# Shaping a minibinder for a Streptomyces RES domain protein

The target is a RES domain protein from Streptomyces. Its binding site consists mostly of a short loop and a proline-rich stretch near the end of the chain shown, bordered by strands and a helix.

Target sequence: MCKRIDPFPYDLKPHQEILPIGTKLWRMHSSKRPAHAFRPFTPEGGGRFDGSVEDPYACLYVAKDRSTALAETLLRTLDYDPRTSSRLIQRAAITGKSLSAMRTRCELLVVPLISAEQLADVCQDARLLEGEGAAYYCEQTRPWSSNIRLQAPDITGLLWQSKRNQPRHALVLFEDRCRAYDHQPLELVEDAESIPDLGSEAGIEMVNRLLQPLRAAVAPAETSPPWADSV

The starting design, a helical minibinder of 78 residues: SAREIFERRKRKIVEYLRRVRKRLNPLELRNLAVRFLRRLLDEFLSSPNITEEDRKLFESYKESGTFNELVREIMKEV

A model of the two together, with the target as the first chain:
């Protein structure tokens, strides 16, 4: 169970910036749910900036581009295989999944945690974003998220450099800060670059294309050896 | 000889990769080469008729540095 830092020892001056209306955002998600559905708080929490029992907000993680949306989900725990010099994505990881475009319906006030100055504004440095794992999130990123929210009550989210696809950006939105938008600041969009079935042959081809620069690909399908039964 | 068969099958891997290379990126092609080369070596090493000399040879091909050289040879031909 995550503990709050109470009393919180720092006076924060979070930098705030506007994410414009019409901003395109991307998410890899279960095909059974809409891309823009907020994930309710659970005590088990999963994400870097999830809520806690003392601040139990629902949240939504999205990315500024397709590659980052995929990388944030698929590359979180993958190591390089020395035989391939690459990271192999199991087909089960993309089965039943979609990659979908969304667009902001409104201006969103966010806190960027990207530059050294922006991190200093919340009494942090790059180490905030380098740590991983539930223990680290409980001790660092989640207490900081909660206190940024407390000391900047109008913000709707946090923006940071994706650890999986630097320098590209990831964003978390807080549902309770979106009341003025009926708790839905995003609209689903039809986009030719969306991938409704990531597990299809076409989906796998696109995942492999998008993640090639990061030396990651979906594991090849089982195929007959080319020396067997060939003519 | 086993070595002649191995080289012939390695050429089949090259031929297959050439046939699919327009649909796959270089990383995908390398991953296939690795899979096929591993399967080929495993087939020789599991053969009941393998000689001790051939066993030593094919086991040396599984060594990571040598294995990577064989993959590079295949990819150079693709």
């Amino acid at each position: 169970m995550c503990k709050r830092i109470d009393p919180f020892p720092y006076d924060l001056k979070p930098h705030q910036e506007i994410l414009p209306i019409g901003t395109k955002l991307w998410r890899m998600h279960s095909s059974k749910r809409p891309a823009h559905a907020f994930r309710p708080f659970t005590p088990e929490g999963g994400g870097r900036f999830d809520g806690s029992v003392e601040d139990p907000y629902a949240c939504l993680y999205v990315a500024k581009d397709r590659s980052t949306a995929l990388a944030e989900t698929l590359l979180r725990t993958l190591d390089y295989d020395p035989r391939t010099s690459s990271r192999l994505i199991q087909r089960a990881a993309i089965t039943g999944k979609s990659l979908s475009a969304m667009r902001t319906r409104c201006e969103l006030l966010v806190v960027p945690l990207i530059s050294a100055e922006q991190l200093a504004d919340v009494c942090q440095d790059a180490r905030l974003l380098e740590g991983e794992g539930a223990a680290y999130y409980c001790e660092q990123t989640r207490p900081w998220s909660s206190n940024i929210r407390l000391q900047a009550p109008d913000i709707t989210g946090l923006l940071w450099q994706s650890k999986r696809n630097q320098p590209r950006h990831a964003l978390v939105l807080f549902e309770d800060r979106c009341r003025a938008y009926d708790h839905q600041p995003l609209e689903l969009v039809e986009d030719a670059e969306s991938i409704p079935d990531l597990g299809s042959e076409a989906g796998i081809e696109m995942v492999n294309r998008l993640l090639q620069p990061l030396r990651a690909a979906v594991a090849p399908a089982e195929t007959s050896p080319p020396w067997a039964d060939s003519v | 000889s086993a070595r002649e068969i191995f080289e012939r099958r390695k050429r089949k891997i090259v031929e297959y990769l050439r046939r699919v290379r327009k649909r796959l990126n270089p990383l995908e092609l390398r991953n296939l080469a690795v899979r096929f080369l591993r399967r080929l070596l495993d087939e020789f090493l599991s053969s009941p008729n393998i000689t001790e000399e051939d066993r030593k040879l094919f086991e040396s091909y599984k060594e990571s540095g040598t294995f990577n050289e064989l993959v590079r040879e295949i990819m150079k031909e693709v």

The binder's second helix runs across the site, from target Asn208 past the Arg83 loop to the stretch between Pro220 and Trp227. Its first helix meets target Pro226 and Trp227. All structures and binding effects here are computed, and would need experiments to confirm them.

## 1. Lysine 12 to tyrosine, phenylalanine 36 to methionine

What happens when the binder gains one aromatic ring and gives up another? Predicted affinity decreases. In the starting design, Lys12 on the first helix lies against target Pro226 and Trp227, while Phe36 on the second meets Pro225 and Pro226. The variant cannot be placed reliably on the target, so its contacts are unknown.

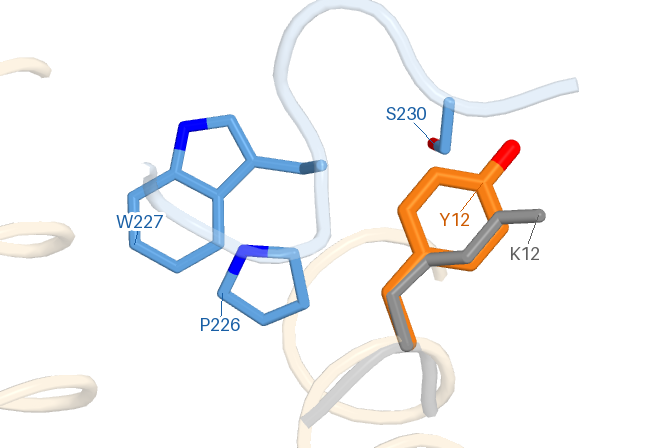
Lysine 12 to tyrosine, overlaid on the starting pose, with the old side chain gray, the new one orange, and target Pro226, Trp227 and Ser230 blue. Dashes in these pictures mark polar contacts in a single prediction; only those that persist from model to model count as bonds in the text.

## 2. Tyrosine 16 to isoleucine, arginine 35 to leucine

Would two branched, nonpolar side chains serve better? The pair is expected to hurt binding. Binder Tyr16 rests on target Pro226, and Arg35 hydrogen-bonds to the backbone of target Pro220 and Ala221. Isoleucine has no ring and leucine's side chain cannot form those bonds, so either loss could matter, though the new arrangement is uncertain.

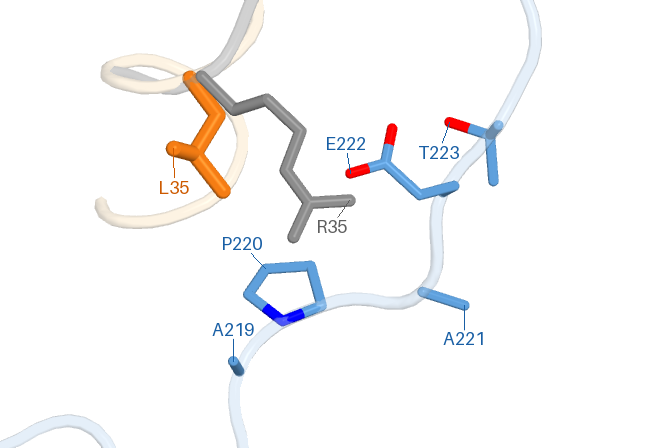
Arginine 35 to leucine, overlaid on the starting pose beside target Ala219 through Thr223.

## 3. Leucine 40 to methionine

Does a more flexible side chain matter here on the second helix? Predicted affinity stays about the same. Both residues touch target Trp227, suggesting that either nonpolar shape suits its ring. Leucine is kept.

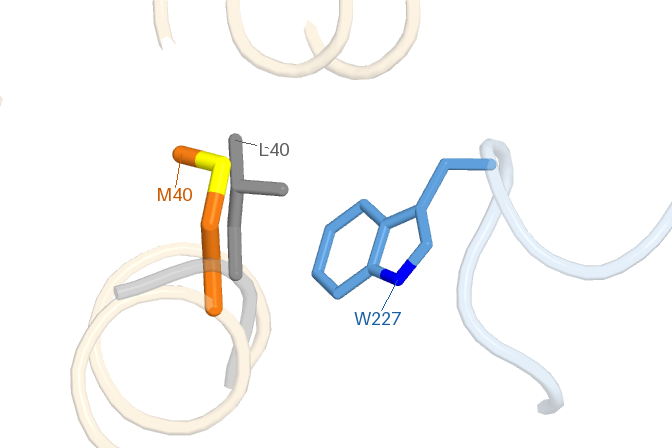
Leucine 40 to methionine beside target Trp227.

## 4. Leucine 27 to valine, glutamate 43 to methionine

What about changing both ends of the second helix? This is predicted to diminish binding. Binder Leu27 nestles among target Ser86, Arg215, Ala216 and Ala217, while Glu43 hydrogen-bonds to target Trp227. Valine's shorter reach or the missing carboxylate could be responsible, but there is no dependable model of the complex to check.

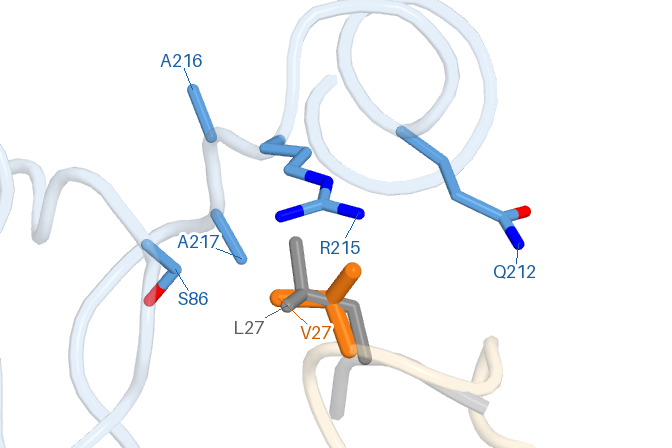
Leucine 27 to valine, overlaid on the starting pose near target Ser86, Arg215, Ala216 and Ala217.

## 5. Glutamate 28 to aspartate, arginine 39 to lysine

How do shorter side chains with the same charges fare? Predicted affinity falls. Binder Glu28 hydrogen-bonds to target Asn208, and Arg39 makes a salt bridge with target Glu222 and a hydrogen bond to the Thr223 backbone. The variant's position is unresolved, but the result suggests that reach or shape matters for at least one of them.

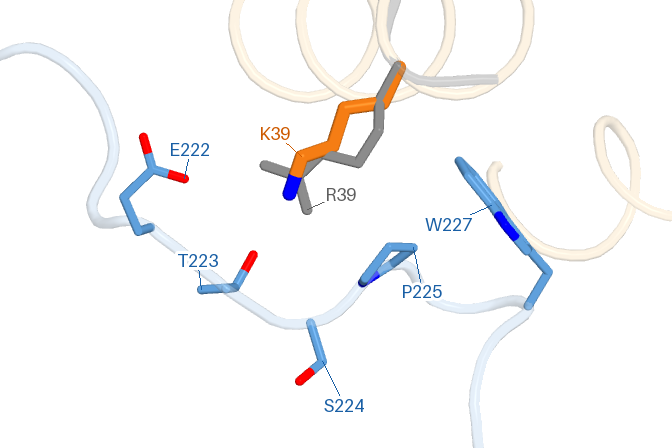
Arginine 39 to lysine, overlaid on the starting pose near target Glu222, Thr223, Pro225 and Trp227.

## 6. Serine 64 to leucine

What does a larger, nonpolar residue on the fourth helix do? Predicted affinity increases greatly, making this the best design so far. Ser64 has no consistent contact with the target, whereas leucine reaches target Pro82 and Arg83, probably burying the proline ring and the arginine's hydrocarbon stem. The backbone of binder Lys62 also gains a hydrogen bond to Arg83, while Leu27 loses touch with target Ala217. Leu64 is carried forward.

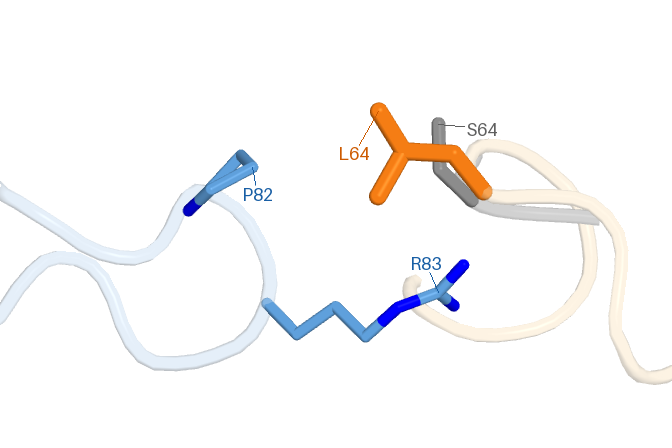
Serine 64 to leucine beside target Pro82 and Arg83.

## 7. Arginine 19 to leucine, glutamate 28 to aspartate

How does aspartate fare alongside a different change? The combination is expected to hurt binding badly. Arg19, on the binder's first helix, has no lasting partner on the target, and the variant settles into no clear binding position. Suspicion falls on Asp28, which may be too short for target Asn208, but losing Arg19 could also affect the binder itself.

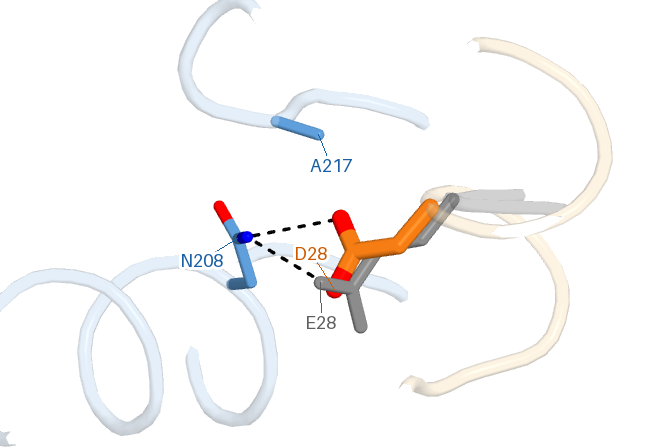
Glutamate 28 to aspartate near target Asn208 and Ala217.

## 8. Asparagine 31 to leucine, arginine 38 to lysine

What if the second helix trades an amide for a hydrocarbon, and one positive residue for another? These changes are predicted to boost binding, and both join the best design so far. Binder Asn31 hydrogen-bonds to target Ser86; leucine instead fits against Thr84 and Leu88 while keeping contact with Pro220. Binder Leu27 also regains target Ala217. Lys38, like the arginine before it, leaves a positive charge near target Arg83. The nonpolar fit at position 31 seems the likelier cause, although the two changes are not separated.

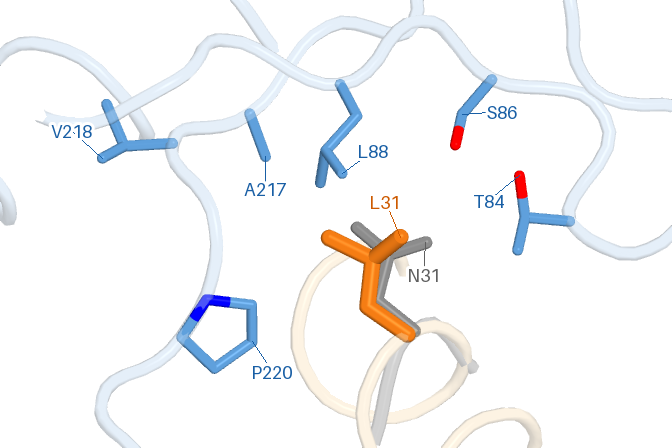
Asparagine 31 to leucine among target Thr84, Ser86, Leu88 and Pro220.

## 9. Glutamate 43 to leucine, asparagine 68 to methionine

Can two more polar positions take nonpolar residues? Predicted affinity decreases sharply. Binder Glu43 hydrogen-bonds to target Trp227, and Asn68, on the fourth helix, to the backbone of target Pro82. Their replacements lose these bonds and only graze the target, while binder Arg39 slips off Pro225. Polar contacts appear to be surrendered with little packing in return.

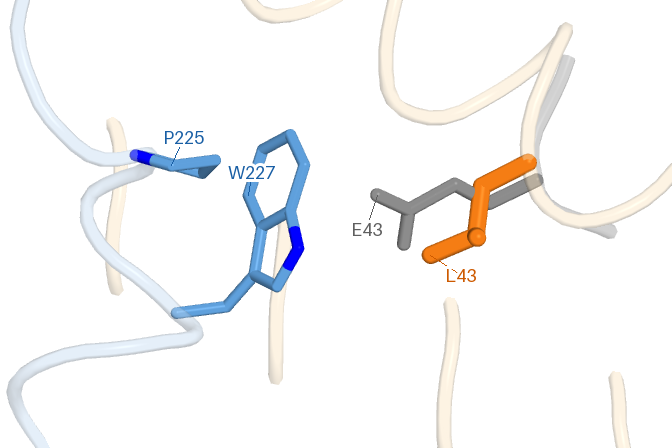
Glutamate 43 to leucine near target Pro225 and Trp227.

## 10. Arginine 35 to tyrosine, lysine 38 to valine

What follows from removing two positive charges on the second helix? It is predicted to diminish binding greatly. Val38 removes the like charge beside target Arg83 but hardly reaches that residue. Tyr35 hydrogen-bonds to the backbone of target Thr223, which binder Phe36 now touches too. However, arginine's hold on target Pro220 and Ala221 is gone, a loss that may outweigh those gains.

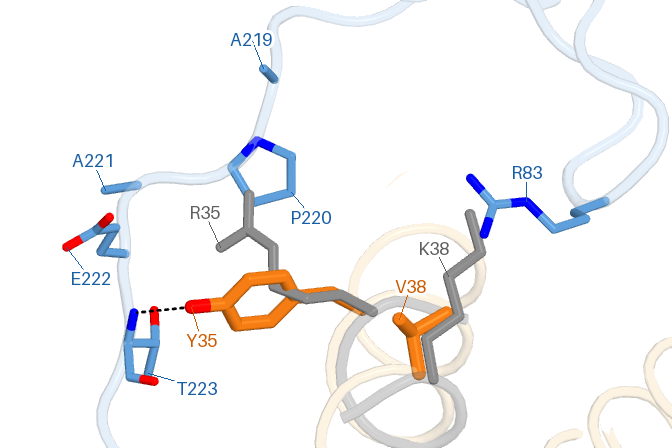
Arginine 35 to tyrosine and lysine 38 to valine, with target Arg83 and Ala219 through Thr223.

## 11. Phenylalanine 36 to leucine

Can leucine stand in for an aromatic ring? The change is expected to hurt binding. In the best design so far, Phe36 spans target Pro225, Pro226 and Trp227, while leucine misses Pro225. Aromatic faces often sit well against proline rings, which may explain the preference.

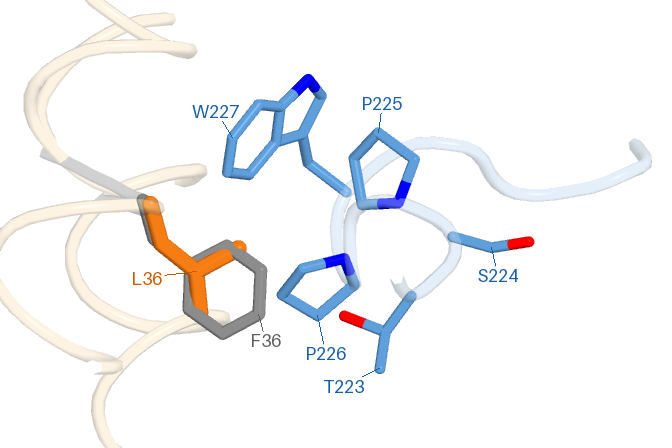
Phenylalanine 36 to leucine beside target Pro225, Pro226 and Trp227.

## 12. Proline 26 to valine, leucine 32 to isoleucine

Do nonpolar swaps early in the second helix make a difference? Predicted binding is essentially unchanged, and neither is kept. Binder position 26 only brushes target Gln212 with either residue, and isoleucine preserves Leu32's contact with target Pro220.

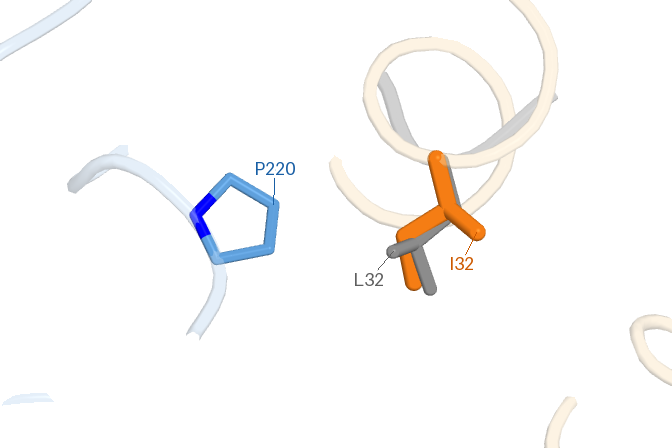
Leucine 32 to isoleucine beside target Pro220.

## 13. Arginine 35 to glutamate, phenylalanine 36 to methionine

What happens when a charge is reversed and its neighbour made flexible? Predicted affinity decreases. Glu35 makes no stable target contact, and its carboxylate cannot donate hydrogen bonds to backbone carbonyls as arginine does. Met36 misses target Pro225, as leucine does in design 11, and binder Leu31 loses target Pro220. Both changes plausibly contribute.

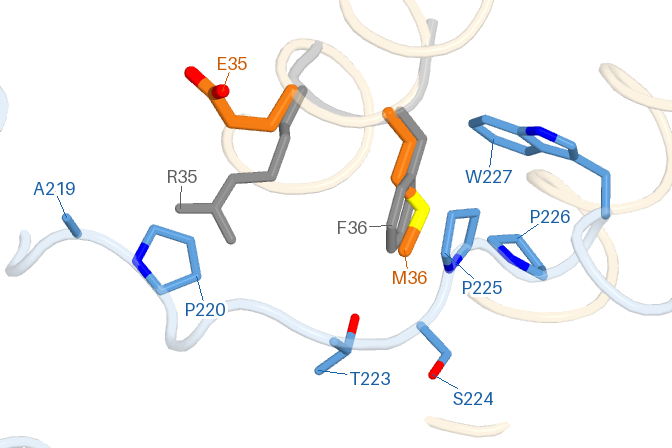
Arginine 35 to glutamate and phenylalanine 36 to methionine, with target Pro220, Pro225, Pro226 and Trp227.

## 14. Arginine 39 to lysine

What does this change from design 5 do alone? Predicted affinity holds about level, so arginine stays. In the best design so far, Arg39 lies against target Pro225 and Trp227 without its earlier salt bridge. Lysine keeps Trp227 and trades Pro225 for a salt bridge with target Glu222, apparently an even exchange. This points further toward Asp28 as the problem in design 5, although the surrounding binder now differs.

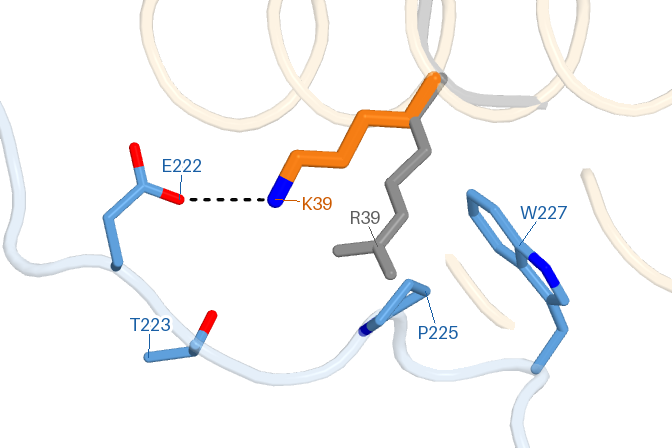
Arginine 39 to lysine near target Glu222, Thr223, Pro225 and Trp227.

## 15. Arginine 9 to methionine, lysine 12 to isoleucine

Would the first helix do better with nonpolar residues here? The pair is predicted to diminish binding. Before and after, binder position 9 touches target Trp227, and position 12 touches Pro226 and Trp227. The contacts therefore do not explain the result.

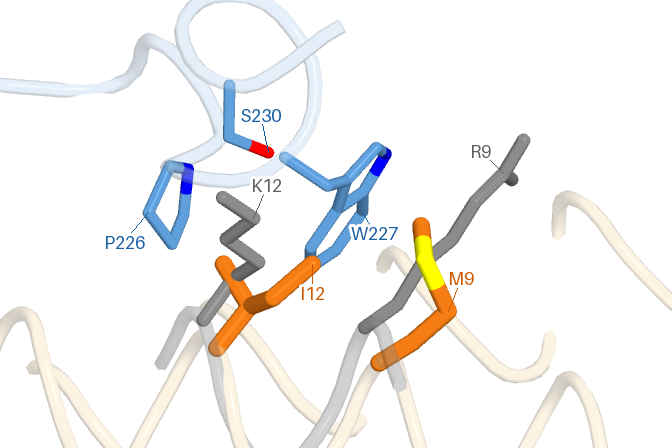
Arginine 9 to methionine and lysine 12 to isoleucine, with target Pro226, Trp227 and Ser230.

## 16. Leucine 31 to lysine

How does position 31 respond to a charge? Predicted affinity drops steeply. Binder Leu31 sits among target Thr84, Leu88 and Pro220, and no trustworthy bound arrangement emerges with lysine. This largely nonpolar patch accommodates neutral asparagine in earlier designs, but burying a charge there probably costs much more.

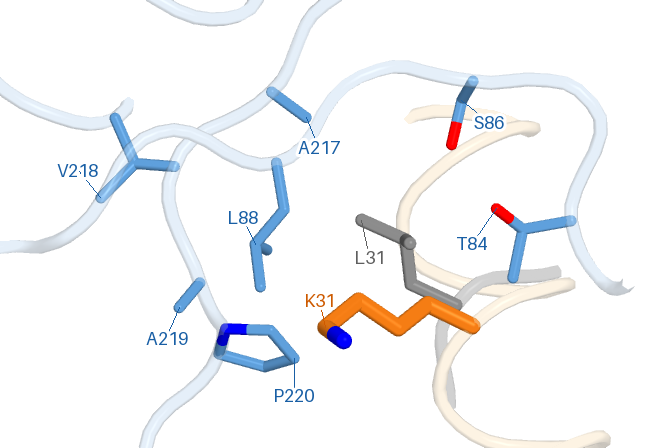
Leucine 31 to lysine among target Thr84, Ser86, Leu88 and Pro220.

## What this target wants from a binder

The best design overall is design 8, which combines serine 64 to leucine, asparagine 31 to leucine and arginine 38 to lysine. It is predicted to bind far better than the start, with a confidently modelled interface.

Its sequence: SAREIFERRKRKIVEYLRRVRKRLNPLELRLLAVRFLKRLLDEFLSSPNITEEDRKLFESYKELGTFNELVREIMKEV

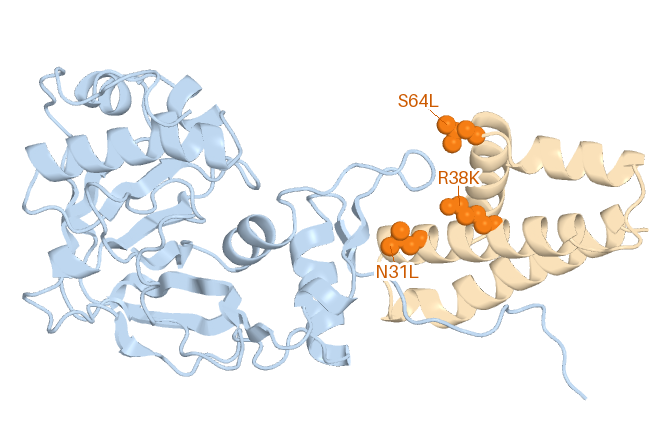
The whole final complex, with the target pale blue, the binder pale orange and the side chains that differ from the start as orange spheres.

The predictions favor leucine at binder position 64, against target Pro82 and Arg83, and at position 31, against Thr84, Leu88 and Pro220. The evidence is cleanest for Leu64, whose gain comes from a single change. They also favor an aromatic ring at position 36, spanning target Pro225 through Trp227.

Paired changes suggest keeping the binder's hydrogen-bonding side chains: Arg35 for the target backbone at Pro220 and Ala221, Glu28 for Asn208, Glu43 for Trp227, and Asn68 for the Pro82 backbone. Similarly indirect evidence supports binder Arg9, Lys12, Tyr16 and Leu27. Positions 26, 32, 39 and 40 tolerate the modest swaps tried.

The predictions argue against a positive charge at position 31, losing the ring at 36 and, less certainly, shortening Glu28. They favor nonpolar side chains that reach additional target surface, and disfavor designs that give up hydrogen bonds with little new packing in exchange.